The surface that this nanobody covered on Mlc titration factor A, a protein from Pseudomonadota, was mostly helical. Acidic side chains lay among nonpolar ones along a helix, with a shorter helical stretch and some loop residues nearby.

The target sequence was: MRNGEANGRPPLPPGIPTAEWQQVLLASYDAFCAAVDRADDGGEETVFDPYAAENPGEFFAVMSEAFFETPQRLRAEFPDLYANLARFYRQDPATRMWPAGSAAPG

The starting nanobody was: QVQLVESGGGSVQAGGSLRLSCAASGSTFGIEAVGWFRQAPGKEREGVAALRLFAGTPYYANSVKGRFTVSLDNAKNTVYLQMNSLKPEDTALYYCAARDHFGPGLREAEYWDYWGQGTQVTVSA

Predicted structure:
Amino acid sequence: MRNGEANGRPPLPPGIPTAEWQQVLLASYDAFCAAVDRADDGGEETVFDPYAAENPGEFFAVMSEAFFETPQRLRAEFPDLYANLARFYRQDPATRMWPAGSAAPG
Amino acid sequence: QVQLVESGGGSVQAGGSLRLSCAASGSTFGIEAVGWFRQAPGKEREGVAALRLFAGTPYYANSVKGRFTVSLDNAKNTVYLQMNSLKPEDTALYYCAARDHFGPGLREAEYWDYWGQGTQVTVSA
């Protein structure tokens, strides 16, 4: 397993074990690359833009954006990555699509 | 730079098995994936099986799924291809390959950087 290098890998977050963070990110990235390959072989199109597979740094950037913008989609596609992001940001937006203590908007 | 040397090729009757080995030497720093390609006469080189080193989930071409297994022995820097239930259409020159970048496209030869010299596999009917 490679450690972070100047090749597009994201910086390591504080407070989460380096090996655990890297393992989850890279396993999720590998799964996404496999999904892109299957779509290129005539399978179903990927849920996220295949450009996110360019490198793990790009993948992390797209999935971090998805964590805040489309969190239920991220959790469905990459549950372990979602769980790590929820630990890091101390938020669980896929279960709180509405403001805390309010009725869901119409 | 990484250098790749294949071995284990040969002739076998249909239904038989062979195990190919690919010894990696030199610098393996920065290698992100290893794998096997093959080229039959008159055909383009095609991806057979591959591993991303960081994740370990193998890719297989549809034509070999369930029959071929790719594996890596990190202690020996050696990539293997176990080929079972061989068919005459598996006859080809088999190449070990490595790449030093991320991205999809494991089946496309143009996205691989380092190549061995090849080992012949011949499967007779």

All structures and binding outcomes here were computed, with no affinity measurements behind them. Residues are numbered sequentially along each chain, not by an antibody scheme.

At the start, the binder's CDR2 loop gathered around target Asp30, which formed a salt bridge with binder Arg52. CDR3 ran from Phe102, against target Tyr29, to Arg107, paired with target Asp41. In CDR1, Glu32 paired with target Arg9. Each variant was built on the best design so far and compared with it.

The binder with F29R, G30S and P104V was predicted to fall far short of the starting design. No reliable pose emerged. Neither CDR1 position had made steady contact, whereas Pro104 in CDR3 had rested on target Val36 and Ala53. Proline offers a nonpolar surface and restrains the backbone, so its loss was a plausible cause, though changes to CDR1's shape could also have mattered.

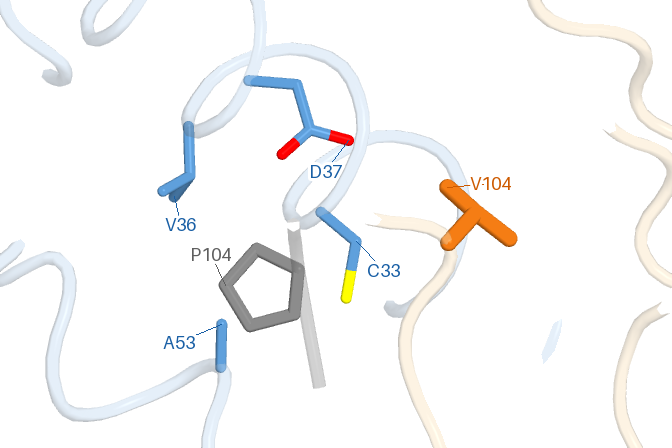
P104V laid onto the earlier pose near target Cys33, Val36, Asp37 and Ala53, with the old side chain gray, the new one orange and target residues blue. In every panel, a dashed line is a polar contact in that particular model; the description keeps to bonds found in a majority of the models.

For A55S and T57S, both in CDR2, the prediction was an improvement. Ala55 had simply lain against target Asp30; Ser55 hydrogen-bonded to it through both side chain and backbone, and also touched target Ala31. A small hydroxyl group suits an exposed carboxylate. Position 57 remained marginal, grazing target Ala31 and Ala34 instead of Asp30.

The pose shifted too. Binder Tyr59 gained a hydrogen bond to target Asp41, Arg52 reached target Ala34, and Phe54 traded target Tyr29 for Gln23, while Phe102 left target Asn55 and Pro56. The gain therefore could not be assigned to either serine alone. Both were carried forward.

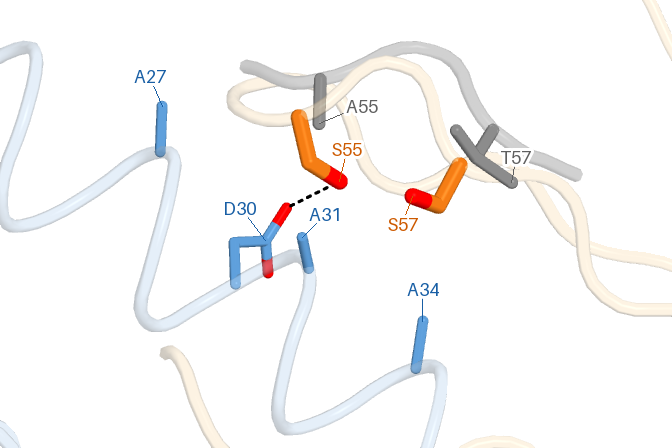
A55S and T57S near target Ala27, Asp30, Ala31 and Ala34, with the old binder laid onto the new pose.

With S55N and L106F, affinity was expected to fall sharply. The binder could no longer be placed with confidence. Ser55 had been hydrogen-bonded to target Asp30, and Leu106 in CDR3 had bonded through its backbone to target Asp37. Asparagine can also donate hydrogen bonds, but it may have been too large for the space serine occupied.

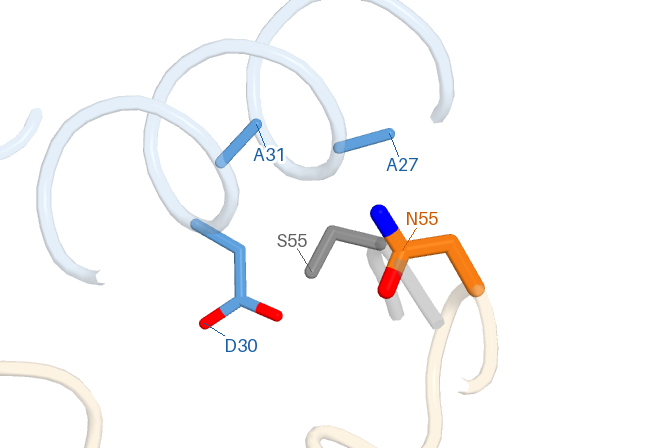
S55N laid onto the earlier pose, beside target Ala27, Asp30 and Ala31.

Against the target, Y59T and L106F made for a worse binder in the prediction. Tyr59 in CDR2 had reached target Asp41 with its hydroxyl; the shorter threonine only touched target Asp37, although binder Asn62 now met Asp41. Phe106 kept the backbone bond to Asp37 and added packing there. The lost tyrosine contact may have explained the decline. Since Phe106 allowed a pose here, Asn55 became the likelier source of the previous collapse.

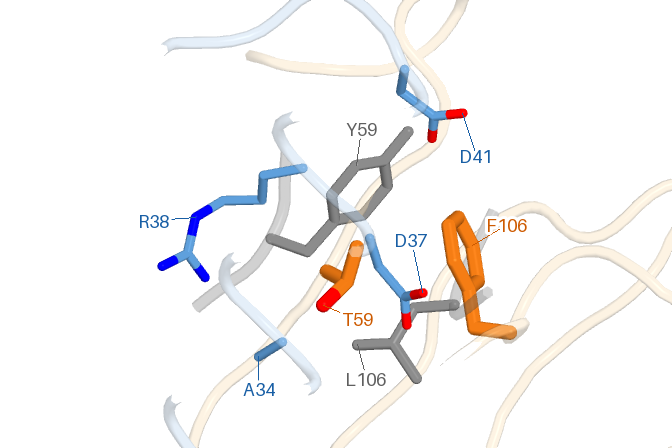
Y59T and L106F with target Ala34, Asp37, Arg38 and Asp41.

The sequence containing S57F and G103M was predicted to bind far more loosely. It had no dependable pose. Ser57 had only brushed target Ala31 and Ala34, and Gly103 in CDR3 had lightly touched target Tyr29 and Cys33. Light contact need not mean spare room: either bulky replacement could have crowded the helix, and glycine may have allowed a bend that methionine resisted.

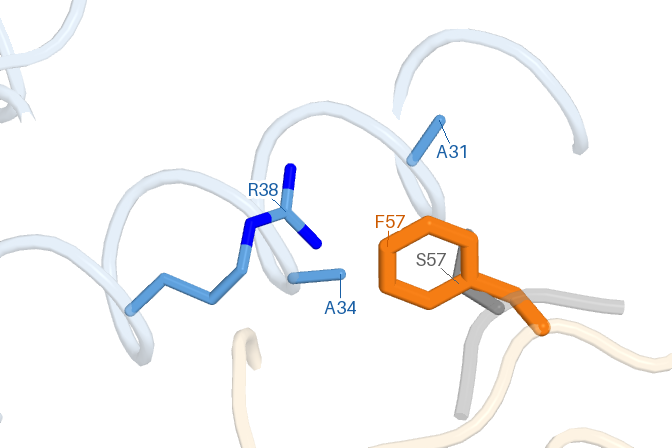
S57F laid onto the earlier pose, near target Ala31, Ala34 and Arg38.

The binder with R52M and P104F was predicted to underperform the best design so far by a wide margin. Its position on the target was unresolved. Arg52 had lain across target Cys33 and Ala34 while forming salt bridges to Asp30 and Asp37, which methionine could not do. Phenylalanine, meanwhile, put a large ring where Pro104 had fitted against target Cys33, Val36 and Ala53. Either change could have been enough.

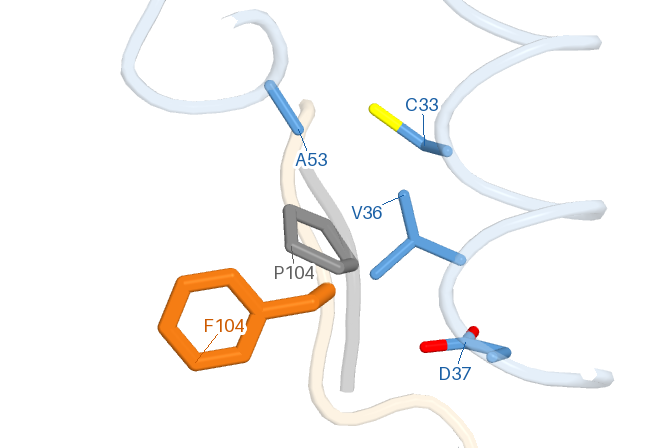
P104F laid onto the earlier pose, among target Cys33, Val36, Asp37 and Ala53.

For R52Y and L53I, the computed result was a neutral change. Tyr52 gave up arginine's salt bridges but covered target Asp30, Cys33, Ala34 and Asp37, hydrogen-bonding to the last. Ile53 made a backbone bond to Asp30, which leucine had hardly touched. Binder Phe54 gained backbone bonds to target Gln23 and Asp30 but lost its packing on Gln23. Ser55 gained contact with target Ala27, while its side-chain bond and that of Tyr59 disappeared. These exchanges apparently balanced, and the pair was not kept.

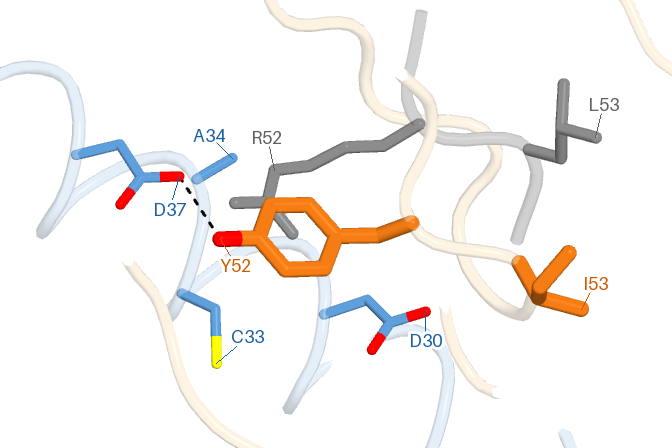
R52Y and L53I beside target Asp30, Cys33, Ala34 and Asp37.

With R52L, L53A and F54V, predicted affinity dropped steeply. No convincing complex formed. Leucine lacked the polar tip with which Arg52 had reached the target's aspartates, and valine offered much less surface than Phe54 had spread over target Gln23, Leu26, Ala27 and Asp30. Together with the trimming of the lightly engaged Leu53, this probably stripped too much from CDR2.

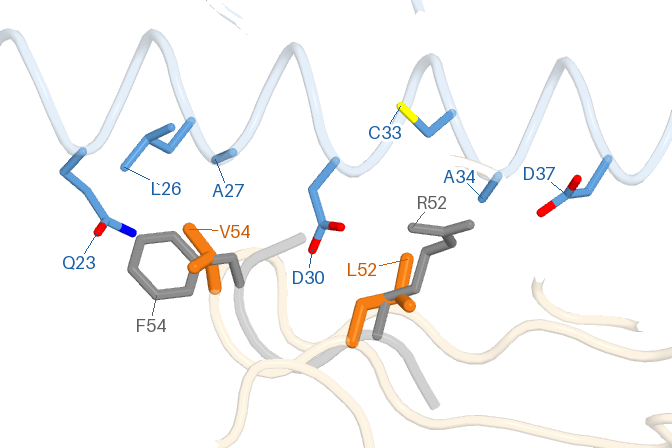
F54V and R52L with target Gln23, Leu26, Ala27, Asp30, Cys33, Ala34 and Asp37.

Against the target, R52N and F54Y were modelled as making a far worse binder. The pose was again uncertain. Tyrosine preserved the ring that had covered target Leu26, whereas asparagine, though polar, was much shorter than arginine. Failure to span the distance between target Asp30 and Asp37 was the more natural explanation, but the mutations were not separated.

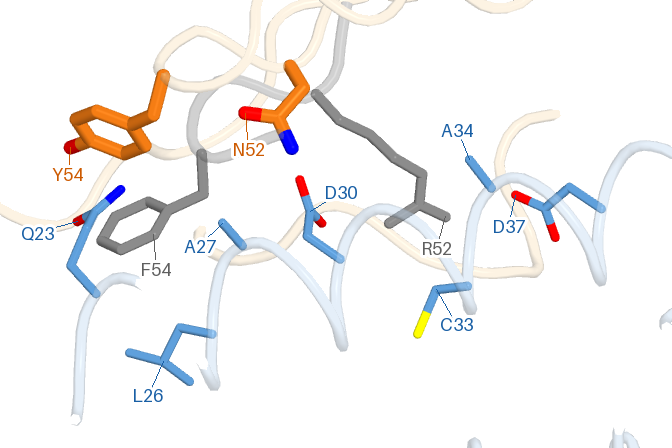
F54Y and R52N laid onto the earlier pose, along the target helix from Gln23 to Asp37.

The sequence containing R52Y and R107K was predicted to bind more tightly. Tyr52 again replaced the salt bridges with broad packing and a hydrogen bond to target Asp37, and binder Phe54, Ser55 and Tyr59 adjusted as before. Lys107 retained the salt bridge to target Asp41 without arginine's additional packing. Because R52Y had been neutral alongside L53I, its partner evidently mattered, though the contacts did not show why. Both mutations were carried forward.

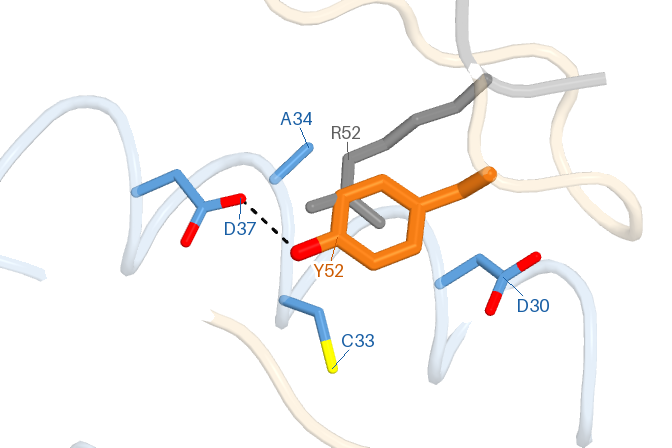
R52Y against target Asp30, Cys33, Ala34 and Asp37.

The binder with L53V and H101T was expected to underperform the best design so far. Valine grazed target Asp30 just as leucine had, and position 101 in CDR3 made no steady contact before or after. The contacts left this decline unexplained.

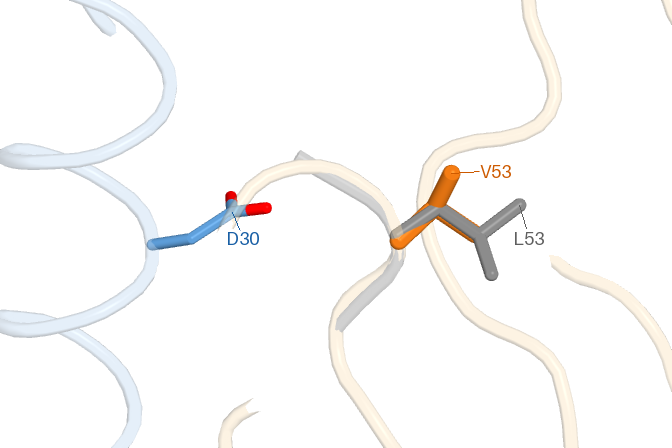
L53V next to target Asp30.

For F29S, L53I and F54Y, the prediction amounted to no real change. Binder position 29 stayed out of contact, and position 53 stayed marginal. Tyr54 kept the packing on target Leu26 and Asp30 and the backbone bond to Asp30, gaining contact with Ala27 while losing the bond to Gln23. Either aromatic ring thus seemed acceptable, which strengthened the case against Asn52 earlier. None of these mutations was retained.

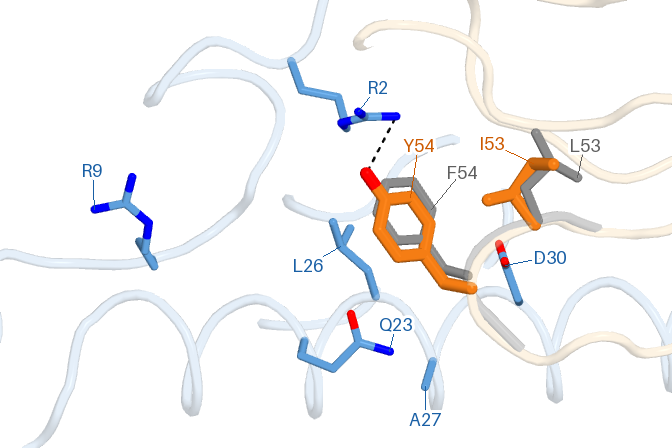
F54Y and L53I with target Arg2, Arg9, Gln23, Leu26, Ala27 and Asp30.

With E32M, Y52N and P104A, affinity was predicted to fall a long way. No pose could be trusted. The mutations removed Glu32's salt bridge to target Arg9, Tyr52's ring from target Cys33 and Ala34, and Pro104's ring from target Val36 and Ala53. Positions 52 and 104 had both featured in earlier collapses, making them the leading suspects.

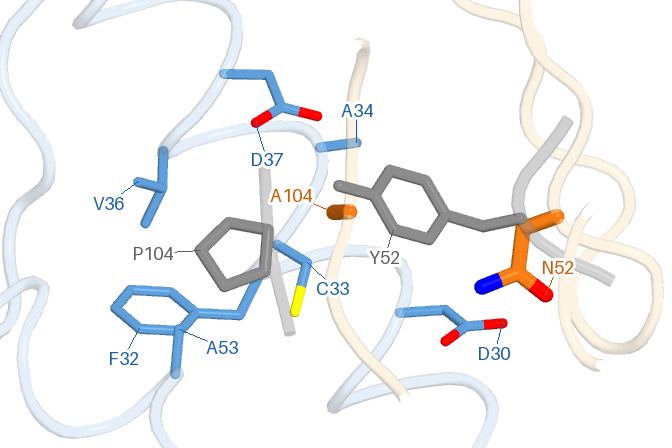
Y52N and P104A laid onto the earlier pose, near target Asp30, Cys33, Ala34, Val36, Asp37 and Ala53.

Against the target, E32T, L53V and W112Y made for a better binder by computation. Thr32 abandoned the salt bridge to target Arg9, Val53 still only skimmed target Asp30, and position 112 in CDR3 remained out of contact. No new contact accounted for the gain, and L53V had also appeared in a weaker variant. The Arg9 salt bridge, at least, was dispensable in this combination. All three mutations were carried forward.

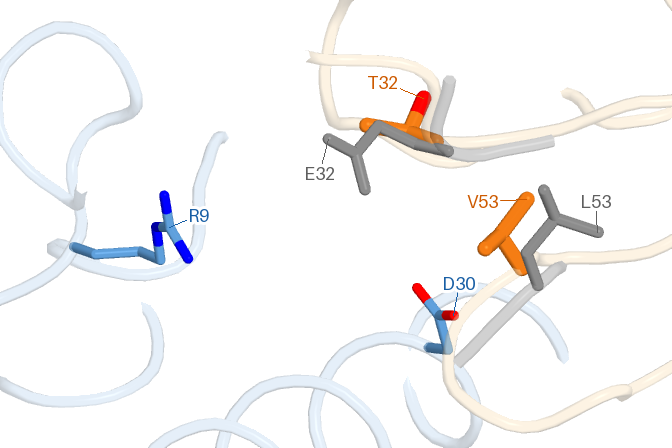
E32T and L53V with target Arg9 and Asp30.

The sequence containing V34L and Y111K was predicted to bind about as tightly as the best design so far. Neither binder position, in CDR1 and CDR3 respectively, contacted the target steadily before or after, consistent with the lack of effect. The pair was set aside.

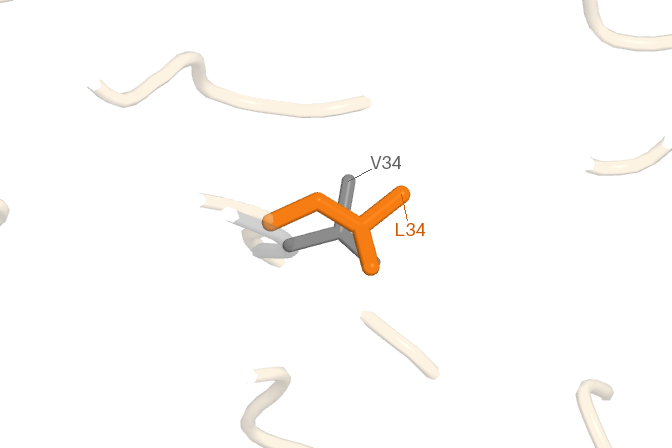
V34L, with no target residue close enough to be drawn.

The binder with P58T, D100T and A109P was predicted to match the best design so far. These CDR2 and CDR3 positions stayed clear of the target, and the loops apparently tolerated the combined changes in proline and charge. These mutations were also left behind.

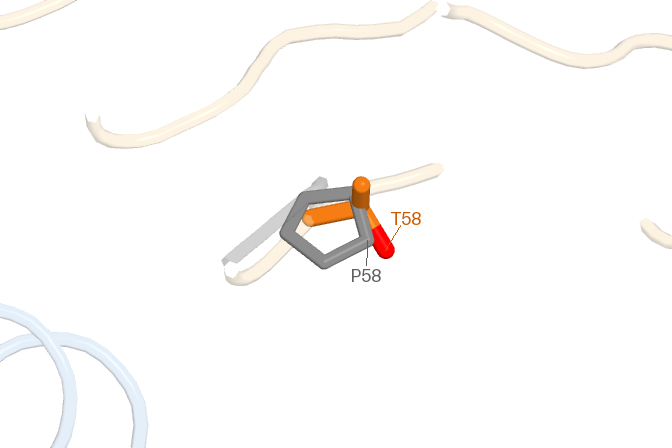
P58T, with no target residue near enough to be shown.

The best design overall carried E32T, R52Y, L53V, A55S, T57S, R107K and W112Y. It had a confidently modelled interface and was predicted to bind far better than the starting nanobody.

Its sequence was: QVQLVESGGGSVQAGGSLRLSCAASGSTFGITAVGWFRQAPGKEREGVAALYVFSGSPYYANSVKGRFTVSLDNAKNTVYLQMNSLKPEDTALYYCAARDHFGPGLKEAEYYDYWGQGTQVTVSA

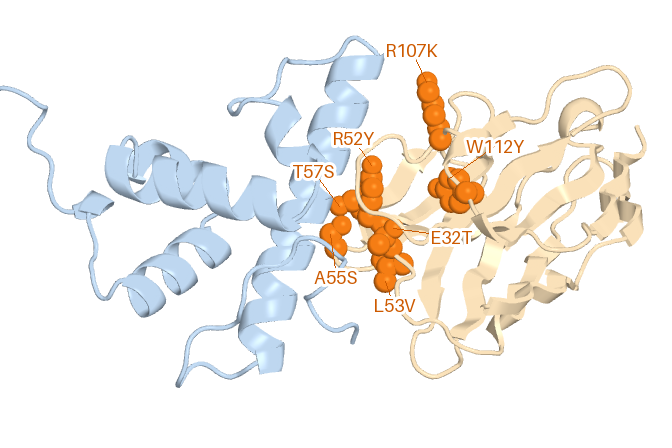
The whole final complex, with the target pale blue, the binder pale orange and side chains that differ from the start as orange spheres.

The predictions favored a binder that covered the helix's nonpolar patches while offering hydrogen bonds to its aspartates. In CDR2, that meant a long side chain with a polar tip at 52, tyrosine in the best design, lying over target Cys33 and Ala34 and reaching Asp37. It also meant an aromatic ring at 54 over target Leu26, and a small serine at 55 beside target Asp30.

In CDR3, the favored arrangement placed Phe102 against target Leu26, Tyr29 and Pro56, Gly103 backbone-bonded to Tyr29, and Pro104 against Cys33, Val36 and Ala53. The backbones of binder Gly105 and Leu106 bonded to target Asp37, and a positive side chain at 107 paired with target Asp41.

The changes to avoid were short or purely nonpolar residues at 52, replacement of Pro104, loss of the ring at 54 or 59, and added bulk at 55, 57 or 103. Each warning came from combined mutations, so none was established for a single position alone.